# Substitutions in a helical minibinder against L-rhamnose mutarotase

A glycine, the first of an adjacent pair in a helix, marks this site on L-rhamnose mutarotase from Eubacteriales. Lacking a side chain, it leaves its backbone open to an approaching binder. The structures and binding effects described here were all computed, and none is an experimental finding.

Target sequence: MEKRVWTGKILPGKLEEYIRTHQQIWPEMTEALNTQGIHNYTIWNNNDTVIGYYECESLQYADKVKQESEICKRWAELMGGIMVLDAEPETNEIKSYQQIFGHK

Starting binder, 79 residues: SAAEEEEREIRRRYAEMLAIQIRQARASVRKLREKLAGSSPEEYRRALRELVEFNIRMLRNRLNSLPEVIEEIRRRAQQ

The two are predicted to dock like this:
């Protein structure tokens, strides 16, 4: 079981659209998440901040499937007008998070 | 006016986020070059074209969001 946390910022004025697109998620996008092996995916918001969390068997596999998926590419294009993922300042890679605690 | 000040602040925030997105797009090109360093020139050129086109669509979508938000601010101010 592997886990990922990501964070991002919603563009000013786009929160309602962000929520609507996820509440009315494309069936093809749901299928793409299943193909990636993603489970227990939740997204949380406060002000302009969004935090996502999901689980999968392999992050490497999930990322590979995502990279090769035309549906995921279209979804990313849609999100480009709504939010931006947080990135490391110098490398501009997507900011990564380490798990430091867990309780069952 | 309050509406005009809100528009100015929204435009400023959008400009900052666009700059970040442009830097992210440039970083993605650098990573592609590293990933495909051993590949054929043709494979690299095809992958680069696809990446650039994707980044342009992302930037365009973000640029298009700004007029929509500004129009909403103005609509509220007229009510």

The binder's first helix ran from the target loop around Pro12, across strand residues Val84 and Leu85, to the loop bearing Asn92 and Glu93. Its second helix lay along the target helix containing Lys73, Glu77 and the glycines, Gly80 and Gly81. Each trial was made on, and compared with, the best design so far, called the template. Substitutions always refer to the binder.

## Trial 1: Phe54→Met and Met58→Ile

Phe54→Met with Met58→Ile was predicted to strengthen binding greatly. In the second helix, Met54 kept the phenylalanine's contacts with target Lys73 and Glu77 but gave up Ala76, which Ile58 took over while still covering Glu77 and Gly80. Binder Ile20 also met target Val84. A flexible chain beside a compact, branched one may fit this helix face better, although their contributions could not be separated. Both were carried forward.

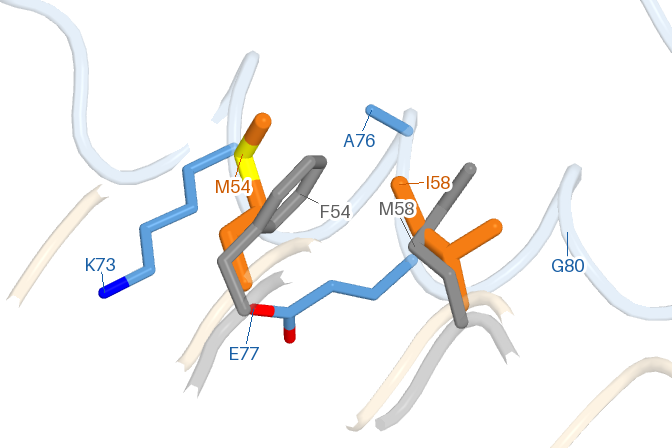
Phe54→Met and Met58→Ile beside target Lys73, Ala76, Glu77 and Gly80, with old side chains gray, new ones orange and target residues blue. Only one of the repeated predictions is pictured each time, with dashes for its possible hydrogen bonds; the text follows the consensus of the predictions, so the two can differ.

## Trial 2: Ala27→Gly

Ala27→Gly was disfavored by the calculation. In the first helix, alanine had rested against target Asn92 and Glu93, whereas glycine only grazed Thr91 and Asn92. Removing the methyl group probably cost both packing and helix stability. Ala27 was retained.

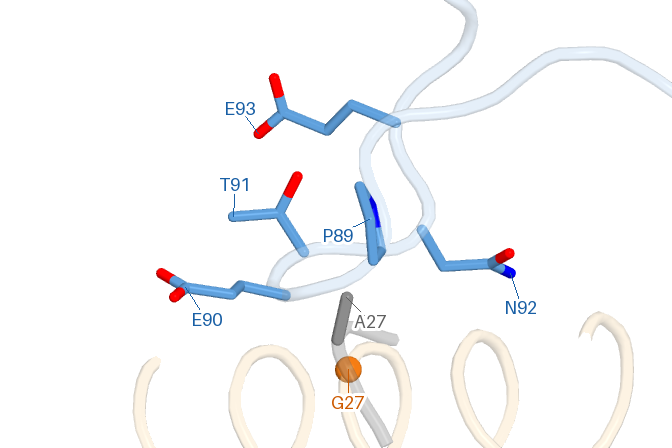
Ala27→Gly near target Thr91, Asn92 and Glu93.

## Trial 3: Lys31→Arg and Asn61→Asp

For Lys31→Arg with Asn61→Asp, the predicted effect was strongly negative. Arg31 kept the first helix in contact with target Glu93 and added a salt bridge. In the second helix, Asn61 had hydrogen-bonded to the backbone of target Glu77, while Asp61 merely lay against Gly81. Binder Met54 and Ile58 also lost their contacts with Lys73 and Ala76, respectively. Aspartate cannot donate a hydrogen bond to a carbonyl, making it the likelier cause. Neither substitution was kept.

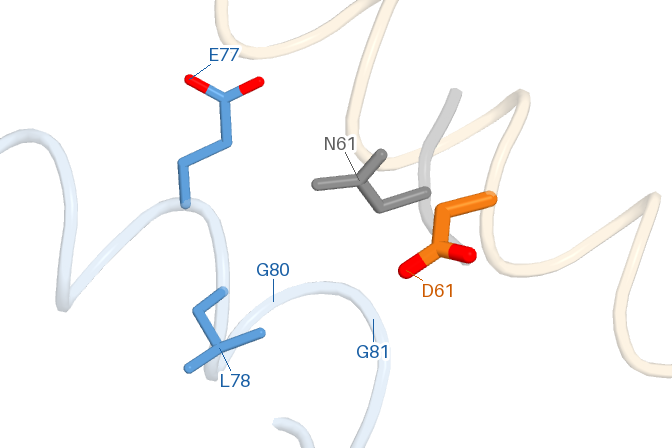
Asn61→Asp beside target Glu77, Leu78, Gly80 and Gly81.

## Trial 4: Ile10→Val and Arg62→Ala

Together, Ile10→Val and Arg62→Ala were predicted to stabilize the complex. Val10, early in the first helix, met target Pro12 as isoleucine had. Arg62 had reached from the second helix to target Leu11 and Val84 and hydrogen-bonded to the backbone of Gly80 and Met83; alanine made only glancing contact.

Binder Gln21 now bonded to the Gly80 backbone and touched Val84, while Met17 exchanged target Pro12 for Lys9. These neighbors may have compensated for the arginine, but the gain could not be assigned to either substitution. Both entered the template.

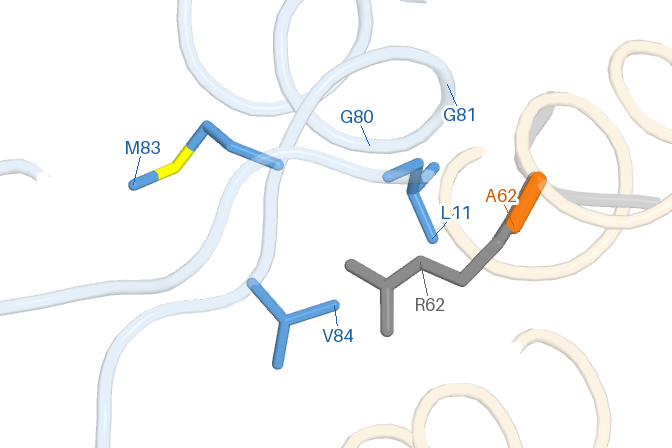
Arg62→Ala among target Leu11, Gly80, Gly81, Met83 and Val84.

## Trial 5: Lys35→Met

Lys35→Met left predicted binding essentially unchanged. Lysine, late in the first helix, had hydrogen-bonded to target Gln67, which methionine only brushed. Elsewhere, binder Gln21 lost its bond to Gly80, while Gln24 and Ala62 gained bonds to the target backbone. The Gln67 bond was apparently dispensable, perhaps because water competes well at the edge of an interface. The template kept Lys35.

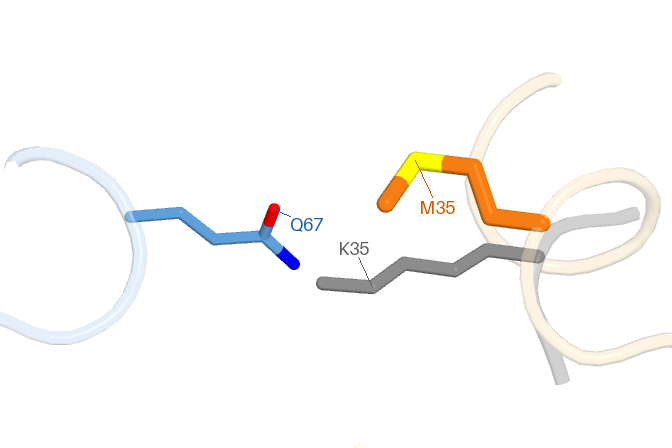
Lys35→Met near target Gln67.

## Trial 6: Glu50→Asp and Asn61→Phe

The combination of Glu50→Asp and Asn61→Phe was expected to hurt severely. Glu50, in the second helix, had been in slight contact with target Lys73, and the shorter aspartate fell out of reach. Phe61 lay against target Glu77 but could not reproduce the asparagine's backbone hydrogen bond. Binder Gln21 also lost its bond to Gly80. Covering a polar backbone group with a nonpolar ring was a plausible cost, and the pair was discarded.

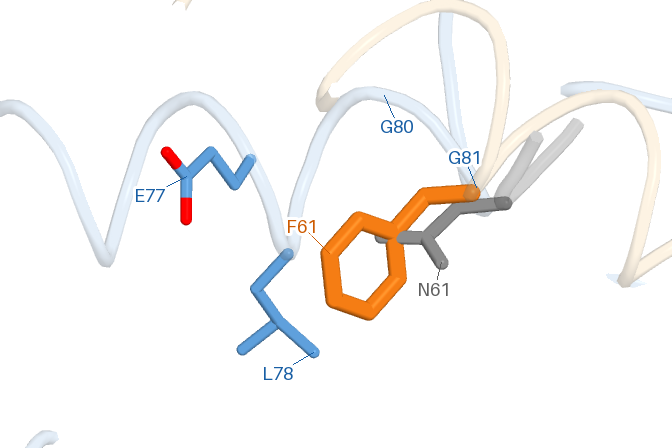
Asn61→Phe beside target Glu77, Leu78, Gly80 and Gly81.

## Trial 7: Arg57→Gly

Arg57→Gly was favored by the calculation. This second-helix arginine had formed a salt bridge with target Glu77 but also sat near the positively charged Lys73. Glycine scarcely reached Glu77, and binder Met54 lost contact with that residue too. Relief of charge repulsion may have outweighed these losses, even though glycine usually weakens a helix. Gly57 joined the template.

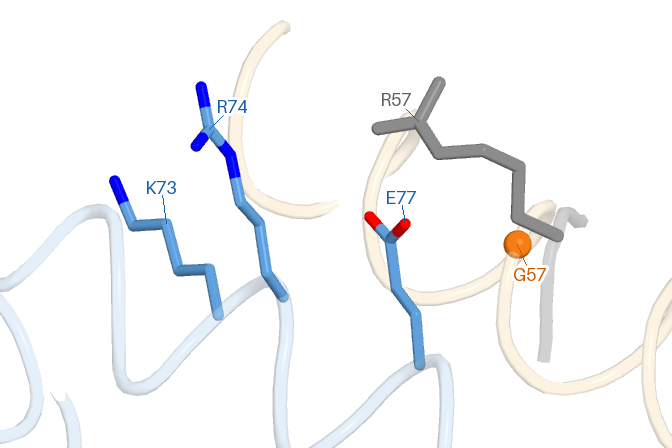
Arg57→Gly near target Lys73, Arg74 and Glu77.

## Trial 8: Ile20→Phe and Ile58→Leu

Ile20→Phe with Ile58→Leu was predicted to destabilize the complex markedly. Ile20 had held the first helix against target Val84, and Ile58 had covered Ala76, Glu77 and Gly80. The variant could not be placed reliably on the target, so its contacts offered no explanation. Crowding by the ring and altered shape at position 58 were both possible. Both isoleucines stayed.

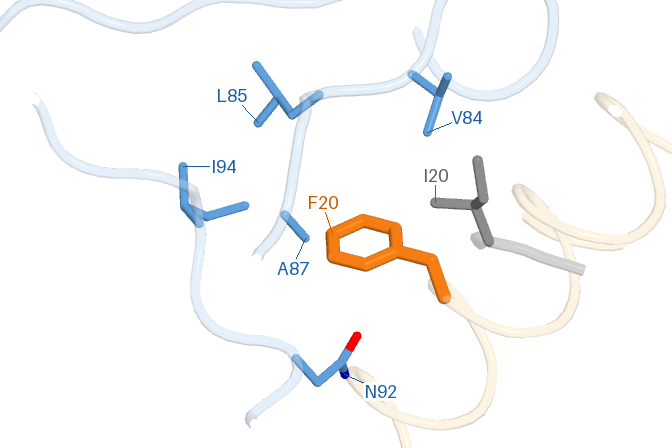
Ile20→Phe near target Val84, Leu85 and Ala87.

## Trial 9: Arg30→His and Ile58→Leu

Arg30→His combined with Ile58→Leu had a large negative predicted effect. Arginine had reached from the first helix to the backbone of target Thr91, whereas the shorter histidine found no lasting partner. Leu58 kept target Glu77 and Gly80 but missed Ala76, and binder Met54 lost Lys73. Leucine branches farther from the backbone than isoleucine and may fit this surface less well. With contacts lost on both helices, the cause remained ambiguous, and the template was unchanged.

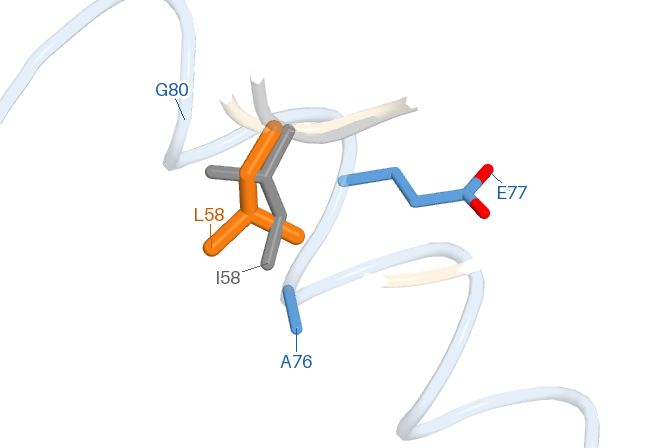
Ile58→Leu against target Ala76, Glu77 and Gly80.

## Trial 10: Met54→Phe and Leu66→Phe

The calculation strongly disfavored Met54→Phe with Leu66→Phe. Phe54 touched target Ala76 and Glu77 in addition to the methionine's partner, Lys73, but binder Ile58 lost Ala76. Position 66, also in the second helix, had no persistent target contact with either side chain. The ring at 54 may have displaced Ile58, or the ring at 66 may have disturbed the binder's own packing. Neither was adopted.

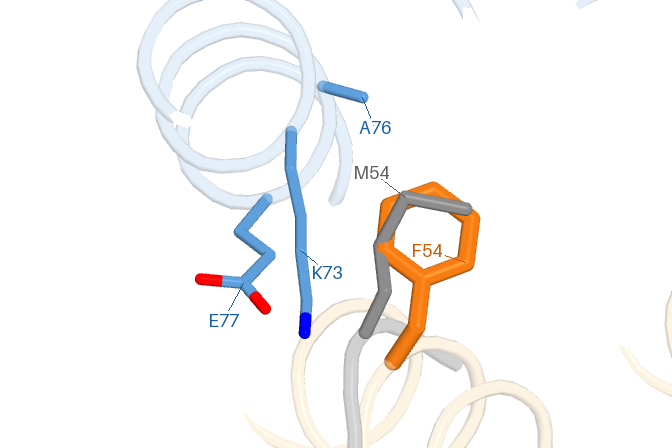
Met54→Phe beside target Lys73, Ala76 and Glu77.

## Trial 11: Asn61→Arg and Val69→Ile

Asn61→Arg with Val69→Ile was predicted to weaken binding substantially. Arg61 lay against target Leu78 and Gly80 without bonding to the Glu77 backbone, while Ile69, farther along the helix, touched Gly13 as valine had. Binder Tyr14 also lost its hydrogen bond to the Pro12 backbone. Arginine can donate hydrogen bonds but was probably too long to replace asparagine here, although the added bulk at 69 may have contributed. The pair was dropped.

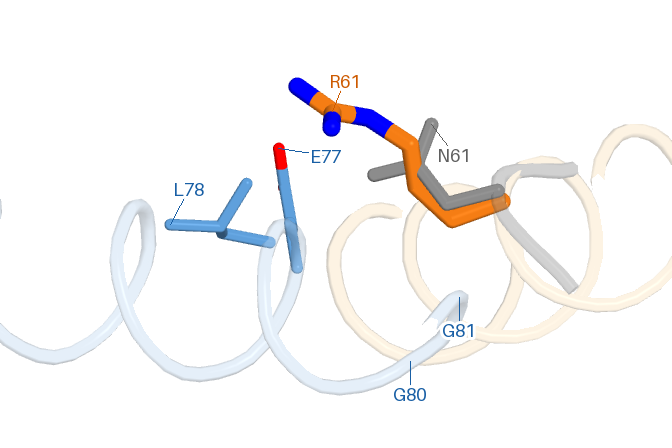
Asn61→Arg beside target Glu77, Leu78, Gly80 and Gly81.

## Trial 12: Met54→Tyr

On its own, Met54→Tyr was expected to hurt. Tyrosine kept target Lys73 and added Ala76, while binder Gln21 lost its bond to Gly80 and new hydrogen bonds appeared elsewhere. As with phenylalanine, broader contact brought no predicted benefit, suggesting that a rigid ring seats the helix less well than methionine does. Met54 remained.

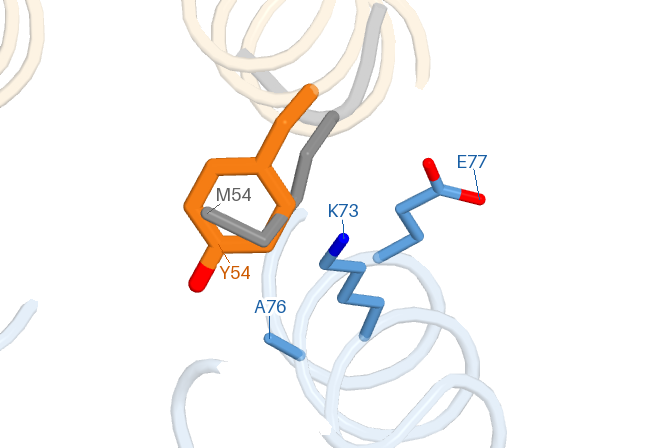
Met54→Tyr beside target Lys73, Ala76 and Glu77.

## Trial 13: Ile20→Val and Ala62→Thr

The predicted effect of Ile20→Val with Ala62→Thr was negative. Val20 still met target Val84, and Thr62 went beyond alanine's light contact by touching Leu11 and hydrogen-bonding to the Gly80 backbone. The contacts therefore did not explain the result. Valine's smaller surface or threonine's low helix propensity could have been responsible. Neither was carried forward.

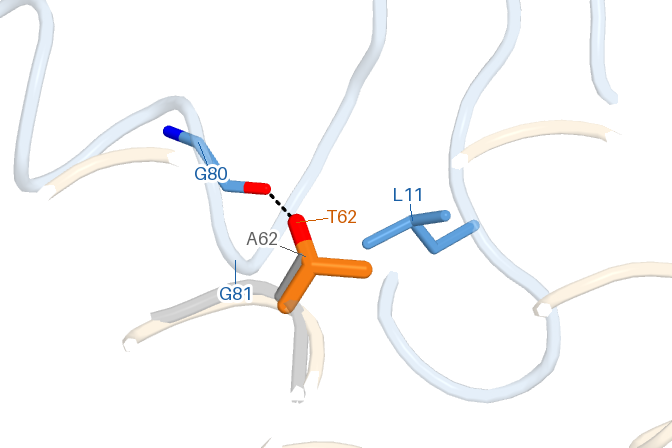
Ala62→Thr near target Leu11, Gly80 and Gly81.

## Trial 14: Arg30→Ile and Ile58→Leu

Pairing Arg30→Ile with Ile58→Leu was predicted to destabilize the complex considerably. Nonpolar Ile30 could not maintain the hydrogen bond to the backbone of target Thr91. Leu58 retained only Gly80, losing Ala76 and Glu77, and binder Met54 again lost Lys73. The repeated pattern suggested a poor fit for leucine, although it was never tested alone. The template stood.

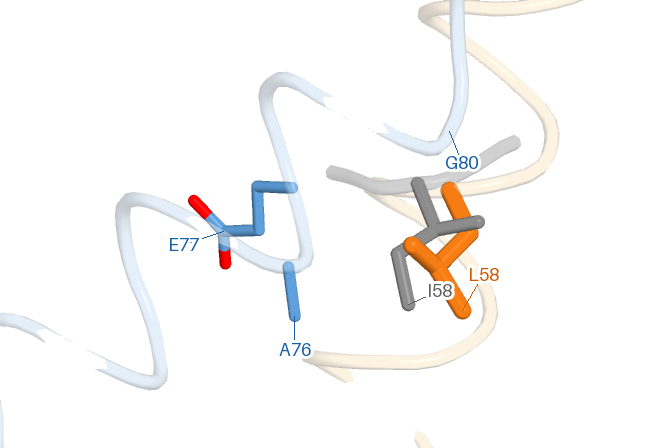
Ile58→Leu against target Ala76, Glu77 and Gly80.

## Trial 15: Lys31→Glu and Ser65→Phe

Lys31→Glu with Ser65→Phe was heavily disfavored by the calculation. Lys31 had formed a salt bridge with target Glu93, and Ser65, in the second helix, had touched Lys14 and hydrogen-bonded to the Gly81 backbone. No dependable binding arrangement emerged for the variant. Repulsion between glutamates and a bulky ring in a space suited to serine were both plausible causes. Both substitutions were set aside.

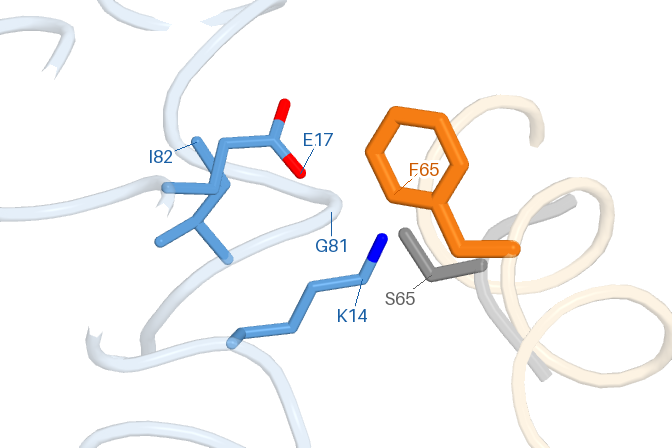
Ser65→Phe near target Lys14, Glu17, Gly81 and Ile82.

## Trial 16: Lys35→Ser and Ala62→Lys

For Lys35→Ser with Ala62→Lys, the predicted effect was about neutral. Ser35 lost the bond to target Gln67. Lys62 reached Leu11 and bonded to the backbone of Gly80 and Met83, much as the original arginine had, while binder Gln21 lost its bond to Gly80. Positions 21 and 62 seemed to be alternative donors to the same backbone, so the exchange may have gained little. The template was retained.

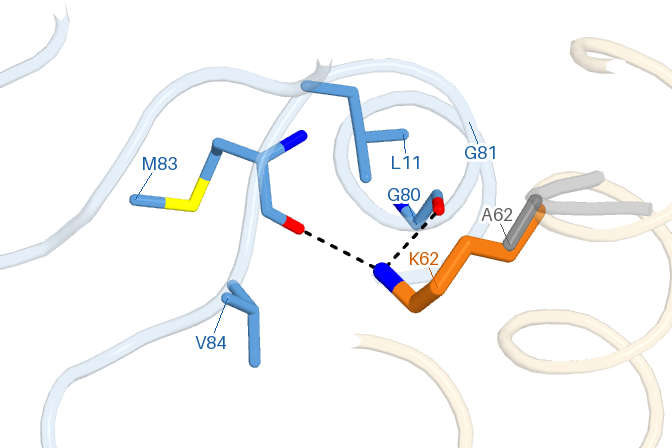
Ala62→Lys among target Leu11, Gly80, Gly81, Met83 and Val84.

## The final design

The best design came from trial 7 and carried Ile10→Val, Phe54→Met, Arg57→Gly, Met58→Ile and Arg62→Ala. It was predicted to bind far better than the starting binder, with a confidently modelled interface.

Final sequence: SAAEEEEREVRRRYAEMLAIQIRQARASVRKLREKLAGSSPEEYRRALRELVEMNIGILRNALNSLPEVIEEIRRRAQQ

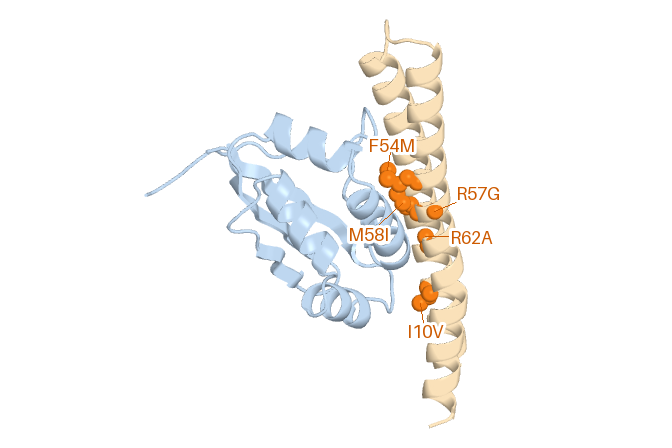
The whole final complex, with the target pale blue, the binder pale orange and side chains that differ from the start shown as orange spheres.

## What the predictions favor

Along the target helix, the predictions favored flexible Met54 against Lys73, branched Ile58 over Ala76, Glu77 and Gly80, and glycine over arginine at 57. Short polar side chains suited the exposed backbone, with Asn61 bonding to Glu77 and Ser65 to Gly81. Position 62 accommodated alanine or lysine, with either binder Gln21 or the lysine serving Gly80.

On the first helix, Val10, Tyr14, Met17 and Ile20 supplied nonpolar contact from target Pro12 to Val84, although Tyr14 and Met17 were never varied. The far loop was best matched by the methyl group of Ala27, a long donor at 30 for Thr91 and a positive charge at 31 for Glu93. Position 35 was tolerant.

Single substitutions argued against glycine at 27 and tyrosine at 54. Paired substitutions argued, less conclusively, against leucine at 58, replacing Asn61 or Arg30, glutamate at 31, and phenylalanine at 20, 54 or 65. Overall, the predictions favored close fit and well-placed backbone hydrogen bonds over added bulk.